Target, an ImmA/IrrE family metallo-endopeptidase from Lactococcus: MSDIWDLARQLGAKIIFFKPNEEITKDGMYYKDLDTVCLNDTVSTMRQENVLLHEIGHSFYGHEHFQCHSKGWSFKQEKQAEEYVIHYRAEQWLAAYDWEPHCINYRAFMEHFELASYLYNSVVKIFKEILQSENCVGHY

Starting design, a 64-residue minibinder: MKLSDEQIEAFLFIVEHLNLSKENLEIFAEAFGLTYEAAQELIKEARKSKDPEEVIKKYFEENQ

Computed backbone of the complex, before any changes:
Amino acid sequence: MSDIWDLARQLGAKIIFFKPNEEITKDGMYYKDLDTVCLNDTVSTMRQENVLLHEIGHSFYGHEHFQCHSKGWSFKQEKQAEEYVIHYRAEQWLAAYDWEPHCINYRAFMEHFELASYLYNSVVKIFKEILQSENCVGHY
Amino acid sequence: MKLSDEQIEAFLFIVEHLNLSKENLEIFAEAFGLTYEAAQELIKEARKSKDPEEVIKKYFEENQ
């Protein structure tokens, strides 16, 4: 699916790929002052897309860096960006399957999209929110 | 010119941790207003230095 990559470019991001030397564990970095996303070329495309979705989330919510913070994003802003990723992937997951709203294997979802384990509670919350809003869908 | 803290951080991270292909270094260099060759040389000089941050800062101060 190319719409994540196209969306990042439409928002003005330059995308570069890097091969880390031996000690880098990050999937990518975003440098707002450069309008540049750096993606780790040694990780899966899925993880690269998650980095892009995270940065799209910051743009979607209109986030700005705090002047007094050297690293740019607040905890609240990071949480909102993480939830944007989860929402996007949850909608992909649900669209891929015909199923009843009560059968979500959250672990399988997170493994499929390579989401970090600390996001589990956010994943559960977001699926419940999506499925509650979809409970009104008719069978016609 | 005076670089922002984020710009310095980005340059240092590439100097210390990353390898970029020519195409990617060209994109990175463009973000700093540098030619590919200038960026390549600056990275090379910073990698030789005990104080890469000072090398980078001095370069941009002297070329503005």
């Amino acid at each position: 699916m190319s719409d994540i990559w196209d969306l990042a470019r439409q928002l003005g991001a330059k995308i570069i790929f890097f091969k880390p030397n031996e000690e880098i564990t990050k999937d990518g970095m975003y440098y707002k002052d450069l309008d540049t996303v750096c993606l780790n070329d040694t990780v899966s495309t899925m993880r690269q897309e998650n980095v892009l979705l995270h940065e799209i989330g910051h743009s979607f919510y209109g986030h700005e860096h705090f002047q007094c913070h050297s690293k740019g994003w607040s905890f609240k802003q990071e949480k909102q960006a993480e939830e944007y990723v989860i929402h996007y992937r949850a909608e992909q997951w649900l669209a891929a399957y015909d199923w009843e709203p009560h059968c979500i294997n959250y672990r399988a979802f997170m493994e499929h999209f390579e989401l970090a384990s600390y996001l589990y509670n956010s994943v559960v919350k977001i699926f419940k929110e999506i499925l509650q809003s979809e409970n009104c869908v008719g069978h016609y | 010119m005076k670089l922002s803290d984020e710009q310095i951080e980005a340059f240092l991270f590439i100097v210390e941790h990353l390898n970029l292909s020519k195409e990617n270094l060209e994109i990175f260099a463009e973000a700093f207003g540098l030619t590919y060759e200038a960026a390549q040389e600056l990275i090379k000089e910073a990698r030789k230095s005990k104080d890469p941050e000072e090398v980078i800062k001095k370069y941009f101060e002297e070329n503005q």

The site spans target strands carrying Lys14 to Phe18 and Met29 to Tyr31, a loop from Lys19 to Ile24, and a helical turn from Lys32 to Leu34. The binder meets it with two helices and their connecting loop. All structures and binding effects here come from computation, not experiment.

## Round 1

With p.Glu16Ile, p.Asn19Leu and p.Ile27Thr, the design ranks far worse than the start. Binder Glu16 (helix 1) and Asn19 (loop) hydrogen-bond through their backbones, while Ile27 (helix 2) rests against target Lys14 and Ile16. Threonine may cover that patch poorly, but the mutant has no reliable modelled pose to confirm this.

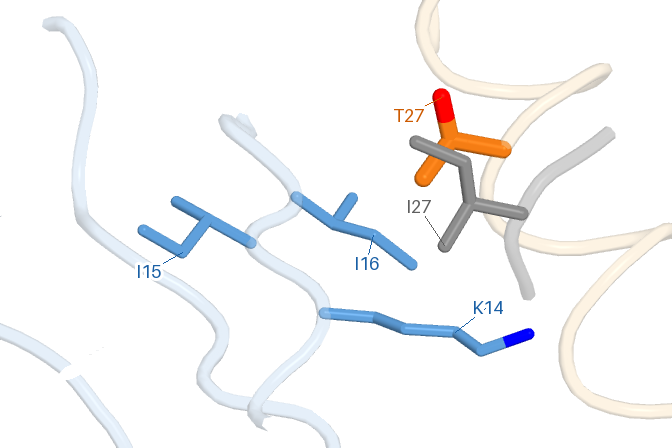
p.Ile27Thr beside target Lys14, Ile15 and Ile16, with the old side chain gray, the new one orange and target residues blue. Dashes in these pictures mark polar contacts in a single prediction; some don't hold up in repeat predictions, and the text doesn't count them.

## Round 2

Combining p.Ala10Gly and p.Asn24Tyr is predicted to weaken binding greatly. Glycine removes the helix 1 methyl that touches target Tyr31. In helix 2, a bulky ring replaces the amide that hydrogen-bonds to the backbone of target Phe17. Either could hurt, and the new contacts are uncertain.

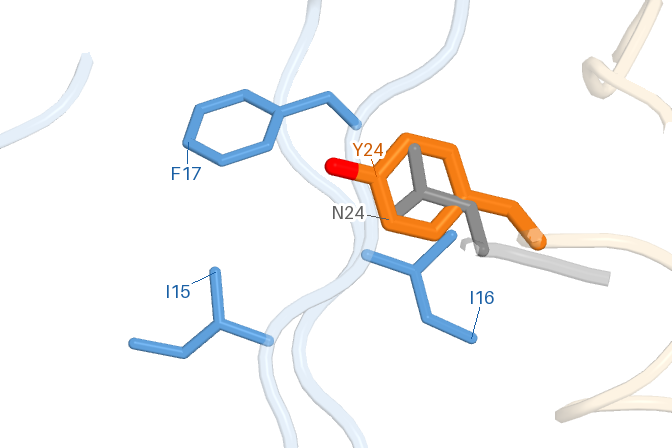
p.Asn24Tyr near target Ile15, Ile16 and Phe17.

## Round 3

The mutations p.Glu6Asp, p.Glu9Leu and p.Leu20Phe rank worse, with no dependable pose. In helix 1, the shorter Asp6 may not reach the backbone of target Lys32 and Asp33 as Glu6 does, and leucine cannot keep Glu9's salt bridge to target Lys71. Phenylalanine adds bulk where loop residue Leu20 meets target Ile16 and Phe18.

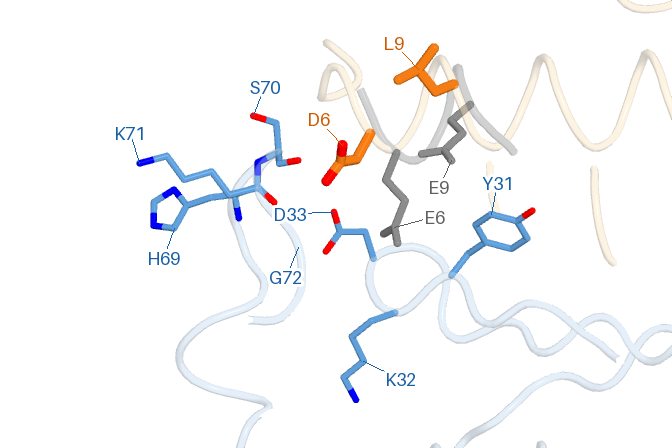
p.Glu6Asp and p.Glu9Leu with target Tyr31, Lys32, Asp33 and Lys71.

## Round 4

Together, p.Glu6Gln and p.Asn24Val are expected to reduce affinity sharply. Glutamine removes a negative charge near target Asp33, but any relief is not enough. Valine has no polar group to bond with the backbone of target Phe17, a plausible cost, though the binder's placement is unresolved.

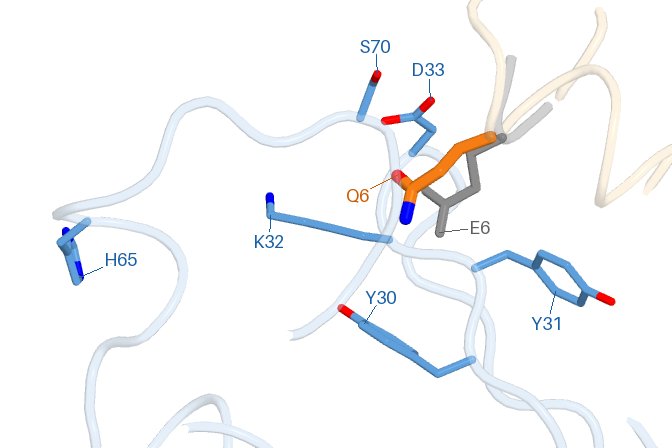
p.Glu6Gln near target Tyr31, Lys32 and Asp33.

## Round 5

The pair p.Glu6Asn and p.Phe13Leu ranks worse. Both shrink helix 1 side chains, one facing target Tyr31 to Asp33 and the other lying on target Met29. Lost reach is a possible cause, but no trustworthy pose emerges.

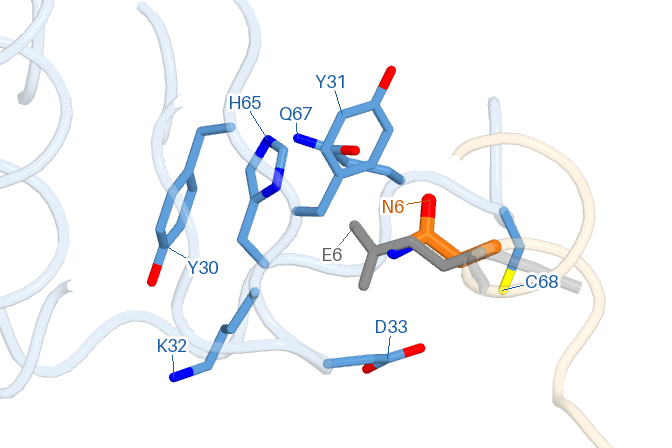
p.Glu6Asn beside target Tyr31, Lys32 and Asp33.

## Round 6

Introducing p.Ala10Lys and p.Leu18Glu is predicted to weaken binding substantially. Charges replace nonpolar groups that touch target Tyr31 and Phe18, from helix 1 and the loop respectively. Burying charge is usually costly, although the mutant cannot be placed well enough to tell.

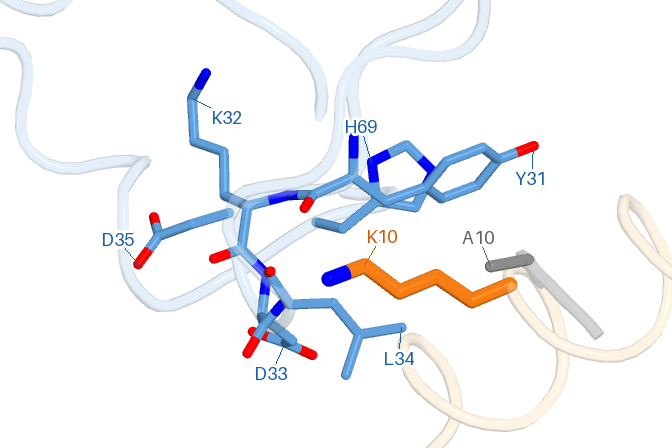
p.Ala10Lys with target Tyr31, Asp33 and Leu34.

## Round 7

A design carrying p.Glu16Ala, p.Leu18Glu and p.Leu20Met ranks worse and lacks a clear pose. Alanine can in principle keep the backbone bond to target Asn21. The loop substitutions put a charge and a more flexible chain where two leucines cover target Phe18, perhaps loosening that contact.

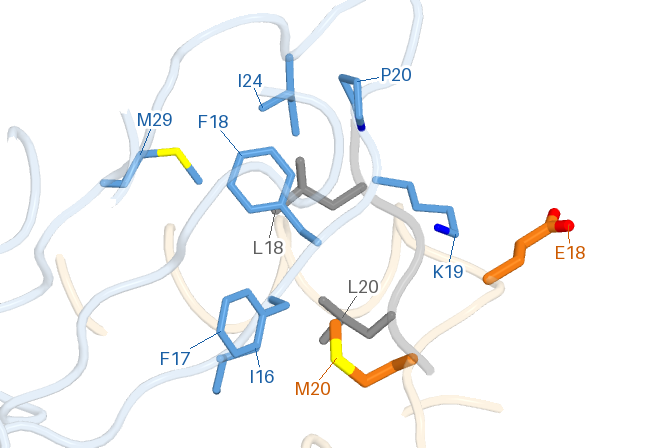
p.Leu20Met and p.Leu18Glu around target Ile16, Phe18 and Lys19.

## Round 8

With p.Gln7Phe and p.His17Tyr, affinity is expected to fall. Binder Gln7, in helix 1, touches target Leu34. Loop residue His17 lies against target Ile24 and bonds through its backbone to target Asn21. The larger rings may crowd these spots, but their positions are uncertain.

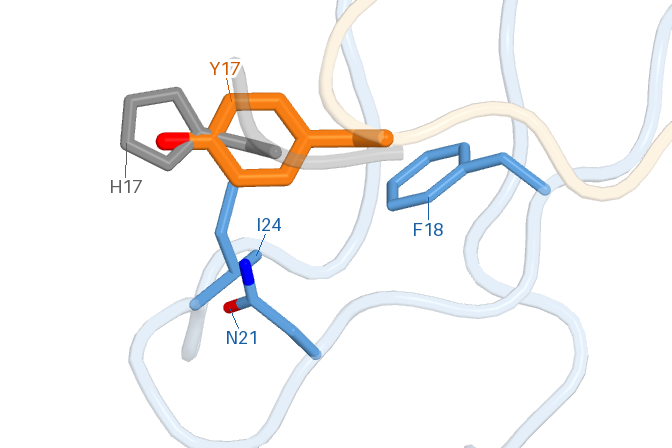
p.His17Tyr near target Phe18, Asn21 and Ile24.

## Round 9

Pairing p.Ala10Leu with p.Glu16Asp ranks worse, so the starting design remains the current lead. Leucine adds bulk against target Tyr31, and aspartate, a poorer helix former, may disturb the backbone bond to target Asn21. No convincing pose is available to separate these effects.

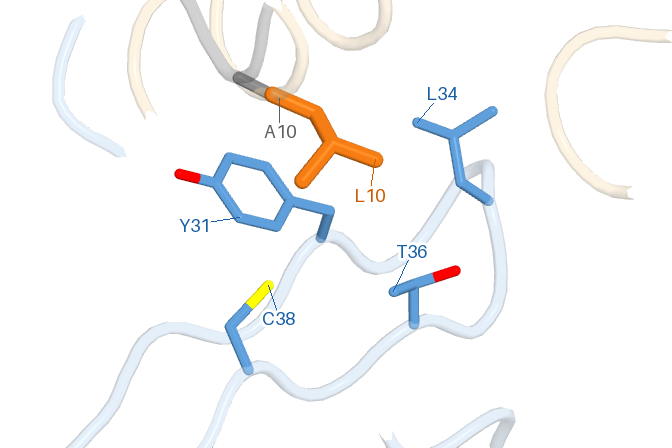
p.Ala10Leu facing target Tyr31, Leu34, Thr36 and Cys38.

## Round 10

The combination p.His17Ser, p.Asn24Ser and p.Ala31Val is predicted to strengthen binding greatly and becomes the current lead. Binder Ser17 gives up histidine's contacts with target Asn21 and Ile24 and settles against target Phe18. Ser24 keeps the hydrogen bond to the backbone of target Phe17. In helix 2, Val31 reaches target Lys14 as well as Leu34.

Binder Glu9, Phe13 and Glu16 gain packing on target Tyr31, Phe18 and Ile24, respectively. Binder Ser4 loses its bond to target Asp33, Leu18 leaves target Phe18, and Asn19 loses its backbone bond to target Lys19. The smaller serines may let the binder seat differently, but no single mutation can take the credit.

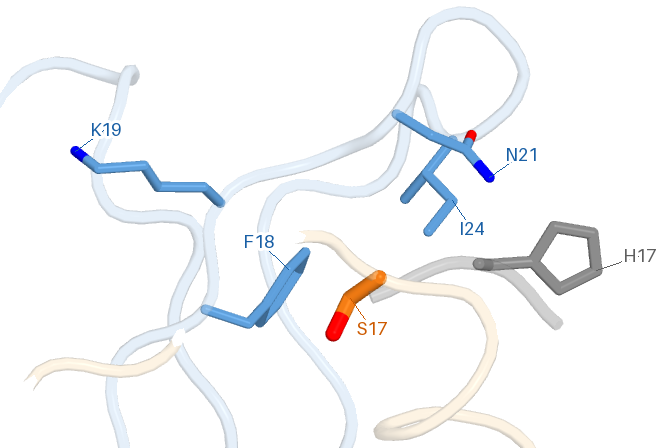
p.His17Ser among target Phe18, Lys19, Asn21 and Ile24.

## Round 11

Adding p.Glu9Gln, p.Ala10Thr and p.Leu18Ala ranks worse than the current lead. Gln9 loses hold of target Tyr31, while Thr10 touches both it and target Leu34. Ala18 trades leucine's contacts with target Lys19, Pro20 and Asn21 for one with Phe18. Binder Ser17 and Asn19 gain backbone bonds, which apparently do not offset the losses, including that of Glu16 against target Ile24.

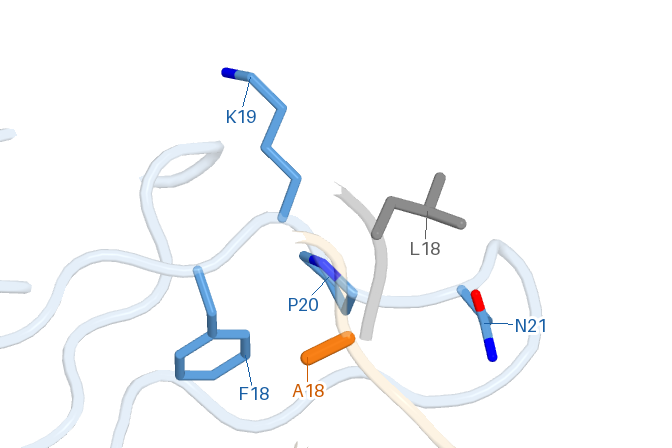
p.Leu18Ala with target Phe18, Lys19, Pro20 and Asn21.

## Round 12

The set p.Glu6Met, p.Glu16Tyr and p.Ser24Arg is expected to reduce affinity severely, and the pose becomes unreliable. Methionine cannot reproduce Glu6's bonds to the target backbone. Tyrosine adds bulk near target Ile24, and arginine may be too long for the spot beside target Ile16 and Phe17.

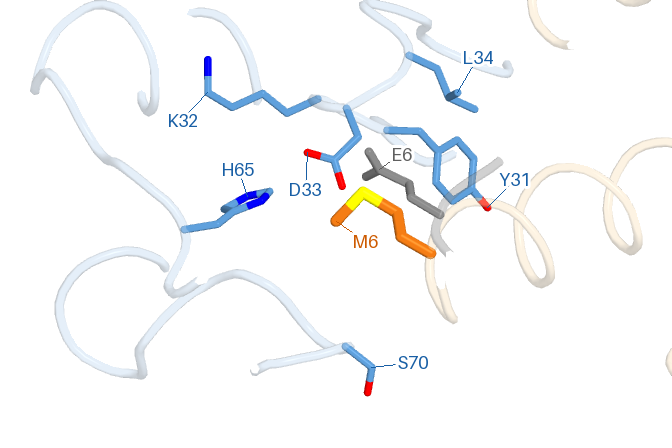
p.Glu6Met near target Tyr31, Lys32, Asp33 and Leu34.

## Round 13

With p.Leu18Gly and p.Asn19Gly, the design ranks better and takes over as the current lead. Gly18 sheds leucine's packing on the target loop but keeps its backbone bond to target Lys19. Gly19 adds another where asparagine only grazes that residue, and binder Ser17 gains one to target Asn21. Glycine's conformational freedom probably helps the two backbones pair.

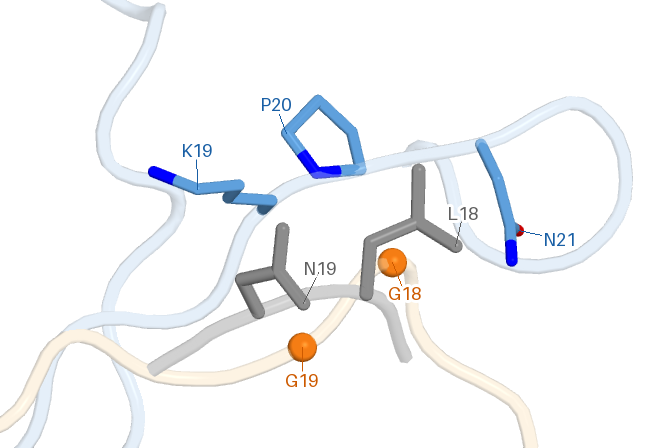
p.Leu18Gly and p.Asn19Gly alongside target Lys19, Pro20 and Asn21.

## Round 14

Together, p.Glu9Lys, p.Gly18Ala and p.Leu20Tyr are predicted to weaken binding. Lys9 only brushes target Tyr31, and Tyr20 loses leucine's packing on target Phe18. Ala18 keeps its backbone bond and adds contact with target Lys19, and binder Phe13 reaches target Cys38. However, binder Glu16 leaves target Ile24 and Ser17 loses its bond to target Asn21, suggesting a poorer fit around the loop.

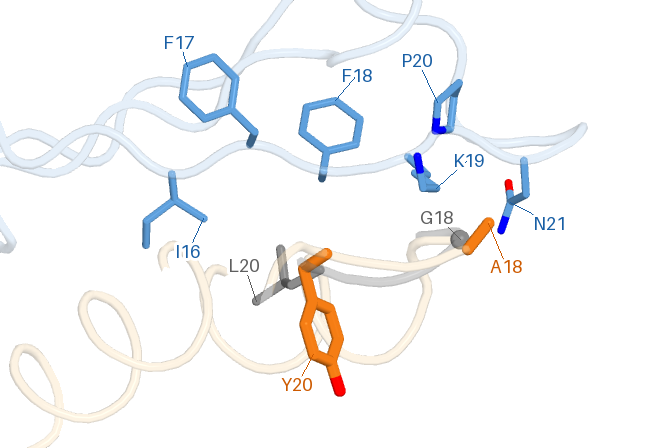
p.Gly18Ala and p.Leu20Tyr near target Phe17, Phe18 and Lys19.

## Round 15

The pair p.Ala10Leu and p.Glu16Arg ranks about level with the current lead and is not kept. Leu10 extends from target Tyr31 to Leu34 and Thr36, while binder Val31 loses target Leu34, so the packing may simply be exchanged. Arg16 keeps glutamate's contacts and also touches target Glu23. Leucine at position 10 is thus tolerated here, in a different background from round 9.

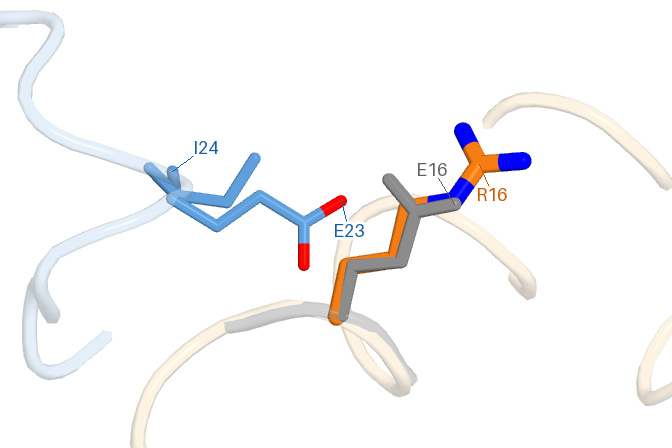
p.Glu16Arg beside target Glu23 and Ile24.

## Round 16

Introducing p.Glu6Arg and p.Gly19Gln is expected to reduce affinity markedly. Arg6 touches target Asp33 but, despite the complementary charge, loses the backbone bonds and Tyr31 packing that Glu6 provides. Gln19 retains its bond to target Lys19, while binder Gly18 loses its own and Glu16 leaves target Ile24. Either mutation could account for the drop.

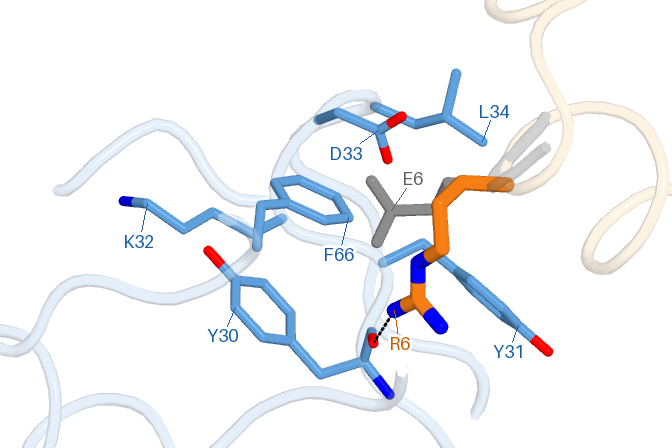
p.Glu6Arg with target Tyr31, Lys32, Asp33 and Leu34.

## What the predictions favor

The best design comes from round 13 and ranks far better than the start, with a confidently modelled interface. It carries p.His17Ser, p.Leu18Gly, p.Asn19Gly, p.Asn24Ser and p.Ala31Val.

Final sequence: MKLSDEQIEAFLFIVESGGLSKESLEIFAEVFGLTYEAAQELIKEARKSKDPEEVIKKYFEENQ

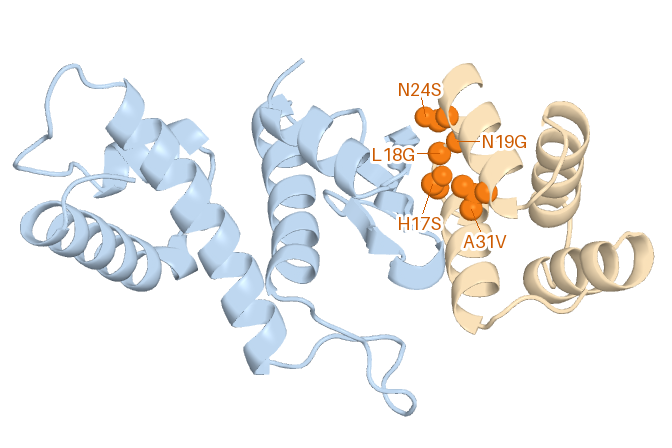
The final complex, with the target pale blue, the binder pale orange and side chains that differ from the start as orange spheres.

In helix 1, the predictions favor Glu6, which bonds to the backbone of target Lys32 and Asp33 despite the nearby negative charge. Every design replacing it ranks worse, though none changes it alone. Binder Glu9 and Ala10 cover target Tyr31, and the aromatic Phe13 spans target Phe18, Ile24 and Met29. Positions 10 and 16 show some latitude, accepting leucine and arginine together.

In the loop, they favor small residues, Ser17, Gly18 and Gly19, whose backbone bonds to target Lys19 and Asn21, followed by Leu20 against target Phe18. In helix 2, they favor a small polar residue at 24 for the backbone of target Phe17, and hydrophobic Ile27, Phe28 and Val31 over target Lys14, Ile16 and Leu34.

Changes to avoid, all seen only in combination, include bulky or nonpolar residues at binder position 24, aromatics at 17 or 20, glutamate at 18, and replacements for Glu6 or Glu9.